# Designing a minibinder against a carbohydrate-binding protein

The target was a carbohydrate-binding protein from a Bacillota bacterium.

Target sequence: MHLDDRISMEPGSPHKGQQTRLEYRGLLMQSGADAVWMHYGFDGWKNVRDKKMERGPYGTFQCSAEILGSQEMNFCFKDSANNWDNNSGQNWVVRLS

Starting minibinder: MSEEDKKKVEKYKKKAEKVAKEEVKEAKKLGKKLEVRELKLGMDNEGRIVLKTKVNGKPLQLESEKGEALLNLFARMLQYIIRNQ

A model of the two together, with the target as the first chain:
């Protein structure tokens, strides 16, 4: 499921305990970052974690994450130089099933 | 913002304006379009430096904990925009 031009998520509305696969092709990738981490949490940024993303085919960044909340997943991205892609300050918020 | 933060932001704003000027010159050499308008720098509540601008009419916002990293990111984004015309 494409959340926007920069983020794909499968499944797009996962439930607690499920794994979801994320693909990122936003400004950090476009600017040539060598590594990207997803900074994520649940139900209003609880249980915050960072996960290093893998470089996929076609140059996008990908990772899988276990859903640890029941209402929403919150996330944004950073590179090795401490640049952030936080969706122009809004972050990404995805409802959970 | 403190006076130190205002000076830091102004320093990096001047550097970002120079980056934009150089990339506009480069785009012109390549016969490509690049217009950078409404360039502003600020600082958020977490001490990150925030760059806001419009590039070819589209909003662009970049954030970094480090001013030099932000300038590098800005230059690379403008280069990306040029290349993908």
């Amino acid at each position: 499921m494409h959340l926007d031009d920069r983020i794909s998520m499968e499944p797009g509305s996962p439930h607690k305990g499920q794994q979801t696969r994320l693909e990122y092709r936003g400004l950090l990738m476009q600017s040539g970052a060598d590594a990207v981490w997803m900074h994520y949490g649940f139900d209003g940024w609880k249980n915050v974690r960072d996960k290093k993303m893998e470089r996929g085919p076609y140059g996008t960044f990908q990772c899988s994450a276990e859903i640890l909340g029941s209402q929403e997943m919150n996330f944004c991205f950073k590179d090795s130089a401490n640049n952030w892609d936080n969706n122009s300050g809004q972050n990404w918020v995805v409802r959970l099933s | 913002m403190s006076e130190e933060d205002k000076k830091k932001v102004e320093k990096y704003k001047k550097k970002a304006e120079k980056v934009a000027k150089e990339e506009v010159k480069e785009a012109k050499k390549l016969g490509k379009k690049l217009e950078v308008r409404e360039l502003k720098l600020g600082m958020d509540n977490e001490g990150r430096i925030v760059l806001k601008t419009k590039v070819n009419g589209k909003p662009l916002q970049l954030e970094s904990e480090k001013g030099e990293a932000l300038l590098n990111l800005f230059a690379r984004m403008l280069q990306y925009i040029i290349r993908n015309q």

All structures and outcomes described here were predicted by a model, and none was measured in an experiment.

## Helix 2, strand 3 and the loop between them

The first variant carried the swap L73F in the binder's helix 2. It ranked far worse than the starting design, which remained the template, meaning the best design so far and the basis for each new variant. L73 had packed against target L27 and N83. With phenylalanine there, the binder could not be placed reliably, so no new contacts were available to explain the loss.

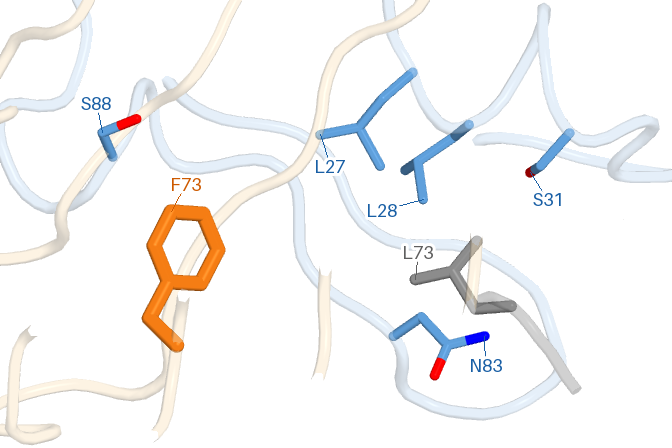
L73F laid onto the template's pose, with the old side chain in gray, the new one in orange, and target L27, L28, S31 and N83 in blue. Here and below, any dashes link polar atoms that lie close in one sampled model; the text goes by what most predictions agree on, which may be fewer bonds.

E63Q in strand 3 came together with L70K in helix 2, and predicted affinity fell sharply. Binder E63 had formed a backbone-to-backbone hydrogen bond with target W84 and another hydrogen bond with N86, while L70 had only grazed target N83. The variant's position on the target was uncertain. Both swaps made the binder more positive, but neither could be blamed separately.

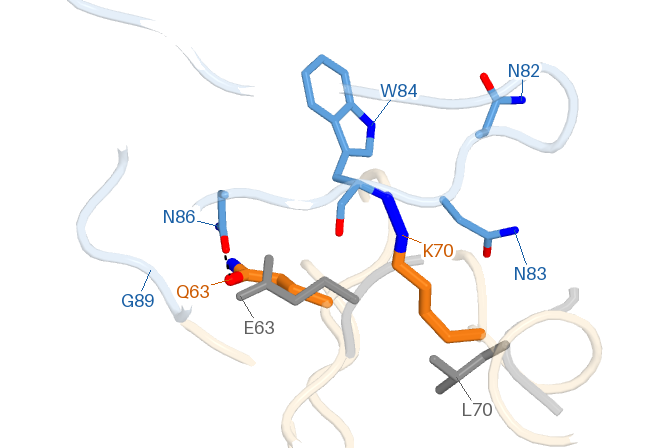
E63Q and L70K, with target N82, N83, W84 and N86.

A69S, also in helix 2, ranked far lower than the template. The alanine had made only slight contact with target A81 and N83, and the serine version gave no dependable complex. A hydroxyl can be costly to bury, and serine favors helices less than alanine does, but these were only possible reasons.

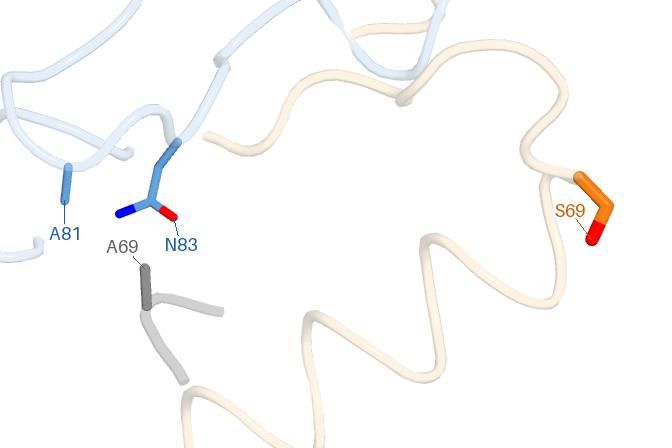
A69S superimposed on the template's pose, beside target A81 and N83.

The next variant combined L62K in strand 3 with E65K in the following loop, and it ranked much worse. L62 had rested against target L27. E65 had packed against target N82, shared a backbone hydrogen bond with it, and hydrogen-bonded to W84. No convincing arrangement emerged for the two lysines. A charge beside a hydrophobic leucine, a charge reversal in the loop, or both could have been responsible.

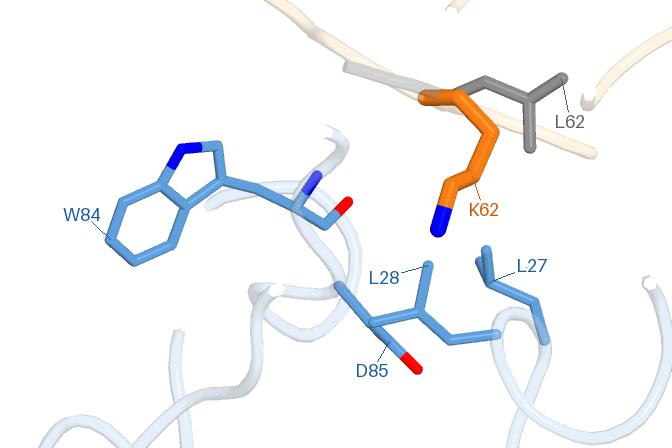
L62K laid onto the template's pose, with target L27, L28, W84 and D85.

With E65R in the loop and R76Y in helix 2, predicted affinity dropped steeply. Binder R76 had lain against target S31, and E65 had engaged N82 and W84, but the model could not settle where this variant sat. Arginine cannot accept a hydrogen bond through its side chain as glutamate can, which may have mattered, although the tyrosine's share remained unknown.

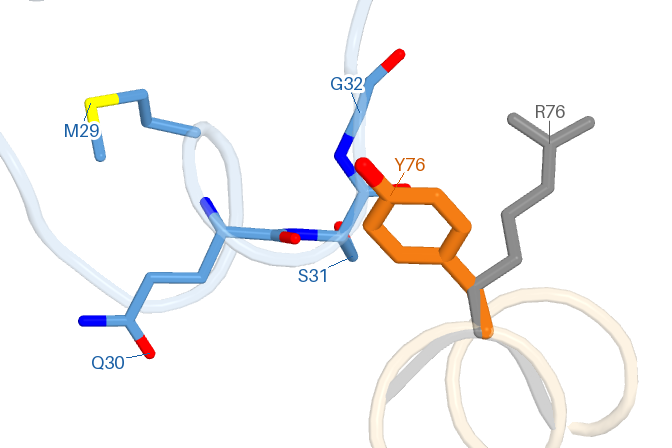
R76Y overlaid on the template's pose, near target M29, Q30, S31 and G32.

L70Q, made alone in helix 2, ranked far below the template and left the docking uncertain. The leucine's marginal contact with target N83 did not explain so large an effect. One possibility was that L70 supported the binder's own fold, since a residue can shape an interface while hardly meeting the target.

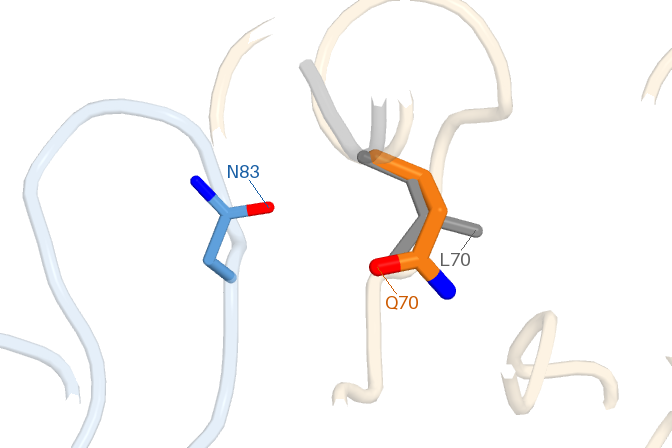
L70Q next to target N83.

## The loop and strand 3 beside target N82 and W84

The loop swap K66P ranked far worse. K66 had only brushed target A81 and N82, and the proline variant had no trustworthy placement. Proline restricts the backbone and lacks an amide hydrogen, so it might have distorted the loop, though losing the lysine could itself have been the cause.

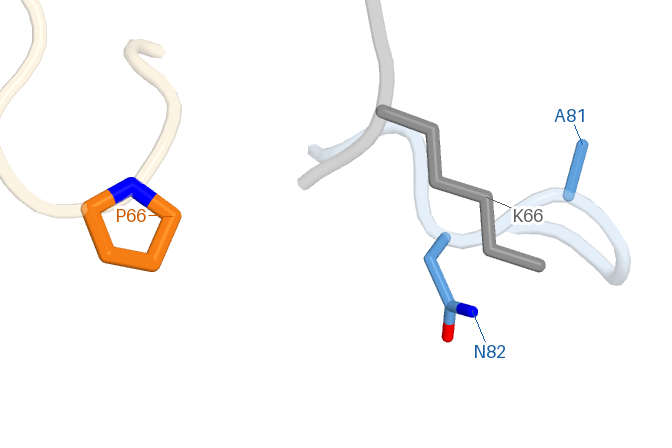
K66P laid onto the template's pose, with target A81 and N82.

K66E reversed the charge at the same position, and predicted affinity fell a long way. Again the light contacts with target A81 and N82 gave way to an unresolved complex. Two very different replacements had now fared badly, suggesting that the lysine contributed something its contacts did not reveal.

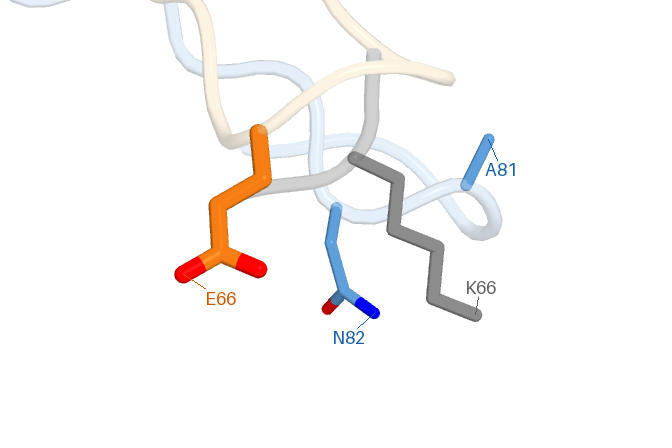
K66E superimposed on the template's pose, beside target A81 and N82.

One residue earlier in the loop, E65I ranked much lower than the template. The glutamate had hydrogen-bonded to target N82 through its backbone and also to W84, whereas the isoleucine variant could not be positioned with confidence. A branched hydrocarbon side chain offers no hydrogen bond acceptor, which plausibly cost the link to W84.

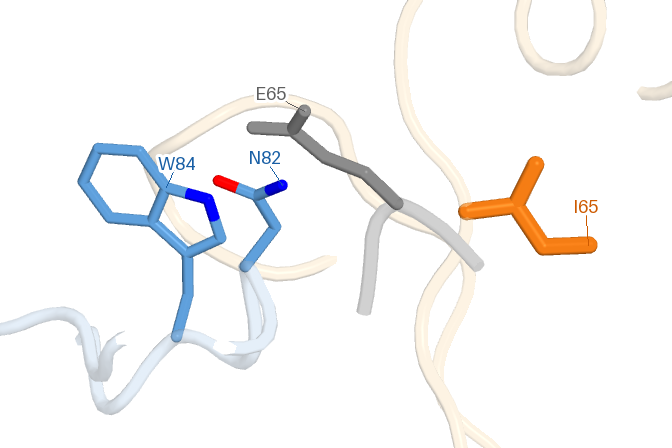
E65I overlaid on the template's pose, with target N82 and W84.

E65G removed that side chain altogether and ranked far worse. Glycine could in principle have kept the backbone bond to target N82, yet no reliable binding geometry was found. Taken with the isoleucine result, this suggested that the acidic group mattered, although extra loop flexibility may also have hurt.

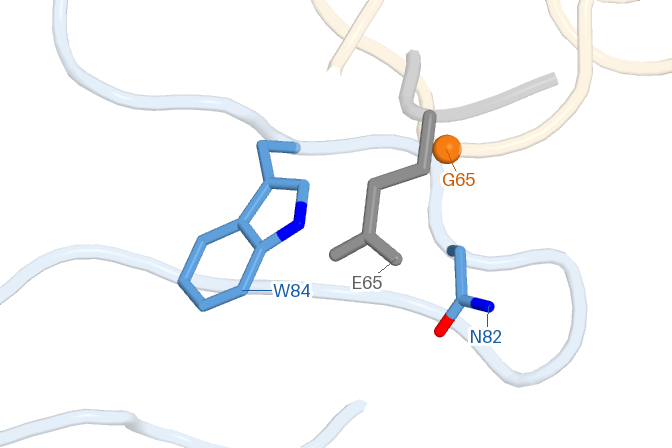
E65G beside target N82 and W84.

At the end of strand 3, S64T added a single methyl group, and predicted affinity fell heavily. Binder S64 had hydrogen-bonded to the backbone of target N82, and had both bonded to and packed against N83. Threonine retained the hydroxyl, but its complex was poorly defined. The serine probably occupied a space too tight for a branched side chain.

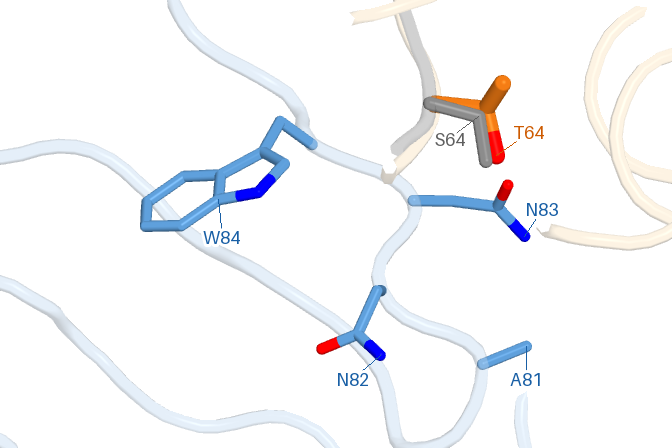
S64T laid onto the template's pose, among target A81, N82, N83 and W84.

Q61E in strand 3 was paired with E65D in the loop. This variant ranked better and became the template. E61 packed against target S88 as the glutamine had, and D65 kept the backbone bond and packing with target N82, along with the hydrogen bond to W84. These unchanged contacts did not explain the gain, and neither swap could be credited alone. They did show that a shorter acid could serve at position 65.

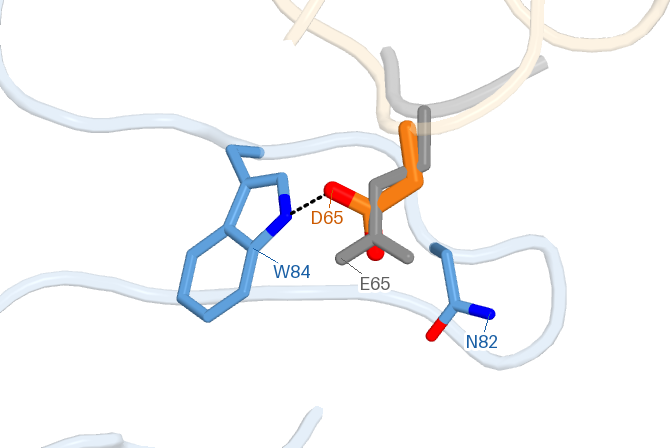
E65D with target N82 and W84.

## Strand 3 and helix 2 against the target's strand and helix

E63A, in strand 3, ranked far higher than the new template and was carried forward. Alanine preserved the backbone hydrogen bond with target W84 but gave up the glutamate's bond to N86, so the position gained no contact to account for the rise. Perhaps that bond had not repaid the cost of immobilizing a long, charged side chain and stripping water from it. Pairing between strands uses main-chain atoms, so it could survive the trimming.

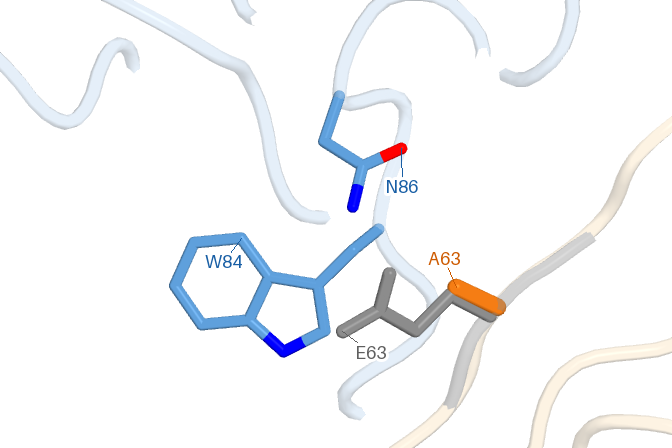
E63A beside target W84 and N86.

L73F was then made in helix 2 of the template carrying E61, A63 and D65. Predicted affinity rose, and the swap was kept. In this template L73 had packed only against target N83, whereas F73 reached L27, L28 and S31 as well. The larger ring appeared to bridge the target's strand and helix, covering hydrophobic surface. The same swap had ranked far worse in the starting design, so its value depended on one or more of the intervening changes.

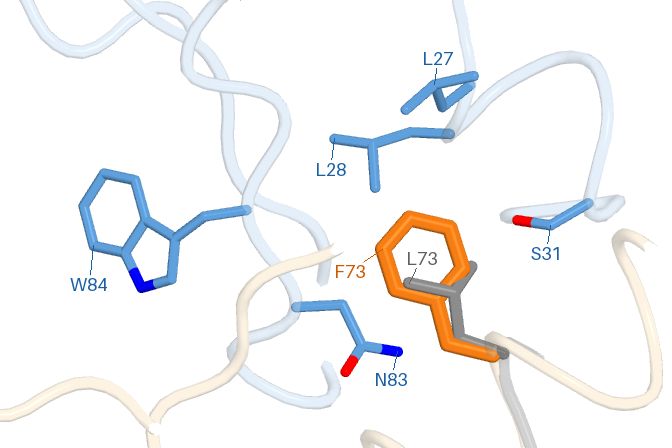
L73F among target L27, L28, S31, N83 and W84.

Another variant combined the reversion E61Q with M77I in helix 2. It ranked about the same, and the template was unchanged. Q61 still lay against target S88 and added a hydrogen bond to its backbone, while I77 met target L27, Q30 and S31 just as methionine had. Both positions seemed tolerant, although opposing effects could have cancelled.

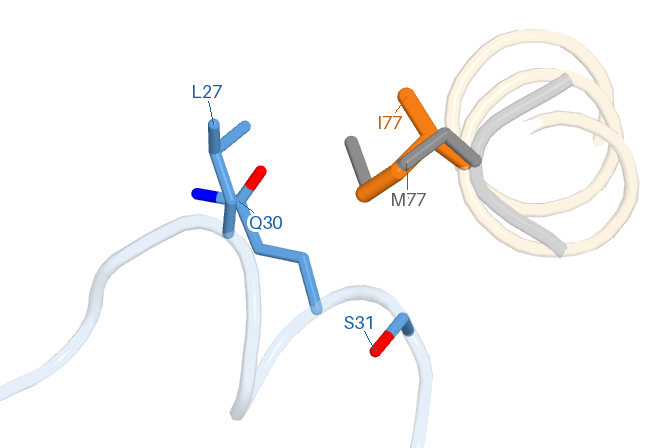
M77I with target L27, Q30 and S31.

L70W put a large aromatic residue into helix 2 and ranked far lower. The leucine had scarcely reached target N83, and with tryptophan the model found no secure fit. Both a polar and a bulky replacement had now done poorly on their own, consistent with a structural need for leucine's size and hydrophobicity.

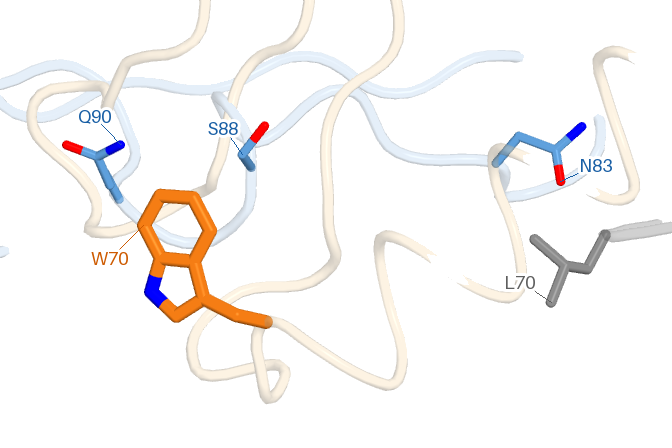
L70W overlaid on the template's pose, near target N83, S88 and Q90.

With A63V in strand 3, predicted affinity stayed about level, so the template kept alanine. Valine maintained the backbone bond to target W84 and also packed against that residue. There was evidently room for a slightly larger nonpolar group, but the added contact brought no clear benefit.

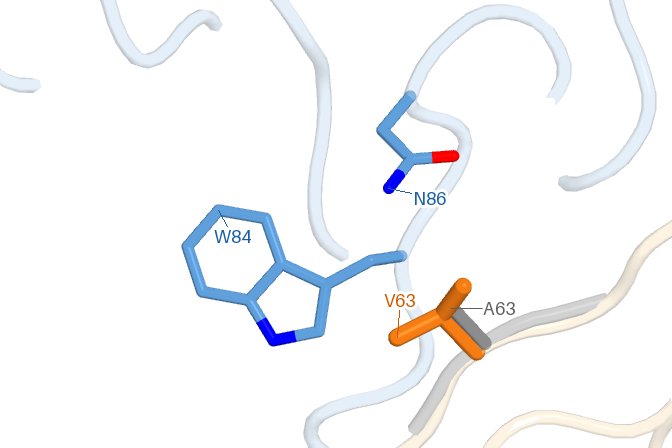
A63V beside target W84 and N86.

## The interface as a whole

The best design carried Q61E, E63A, E65D and L73F. It ranked far better than the starting design, and its interface was predicted with confidence.

Final sequence: MSEEDKKKVEKYKKKAEKVAKEEVKEAKKLGKKLEVRELKLGMDNEGRIVLKTKVNGKPLELASDKGEALLNFFARMLQYIIRNQ

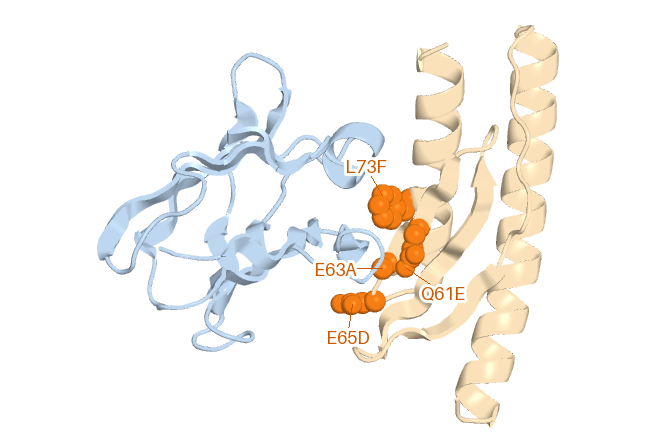
The whole final complex, with the target in pale blue, the binder in pale orange, and side chains that differ from the start as orange spheres.

The predictions favored a binder that held two neighboring parts of the target. Along the target's strand, binder positions 63 and 65 made backbone hydrogen bonds with W84 and N82, while binder S64 bonded to N82 and N83. The preferred side chains were a small nonpolar one at 63, either alanine or valine, serine at 64, and an acid at 65 that could bond to W84. On the flanks, binder R48, which was never varied, lay against target W84, and either glutamate or glutamine at 61 met target S88.

Against the target's helix, the predictions favored largely hydrophobic packing from helix 2. Binder F73 spanned target L27, L28, S31 and N83, though it helped only after the strand and loop had changed. Methionine at 77, or apparently isoleucine, covered target L27, Q30 and S31. Binder Y80 rested on target Q30, and R76 packed against S31 and hydrogen-bonded to its backbone.

The predictions disfavored threonine at binder position 64, every non-acidic residue tried at 65, and the tested replacements of K66, A69 and L70, even though those three hardly touched the target. L62K, E63Q and R76Y appeared only in pairs that ranked far lower, so their individual effects stayed unknown. Most of these cautions came from the starting design, and as L73F showed, a swap could rank differently once its surroundings had changed.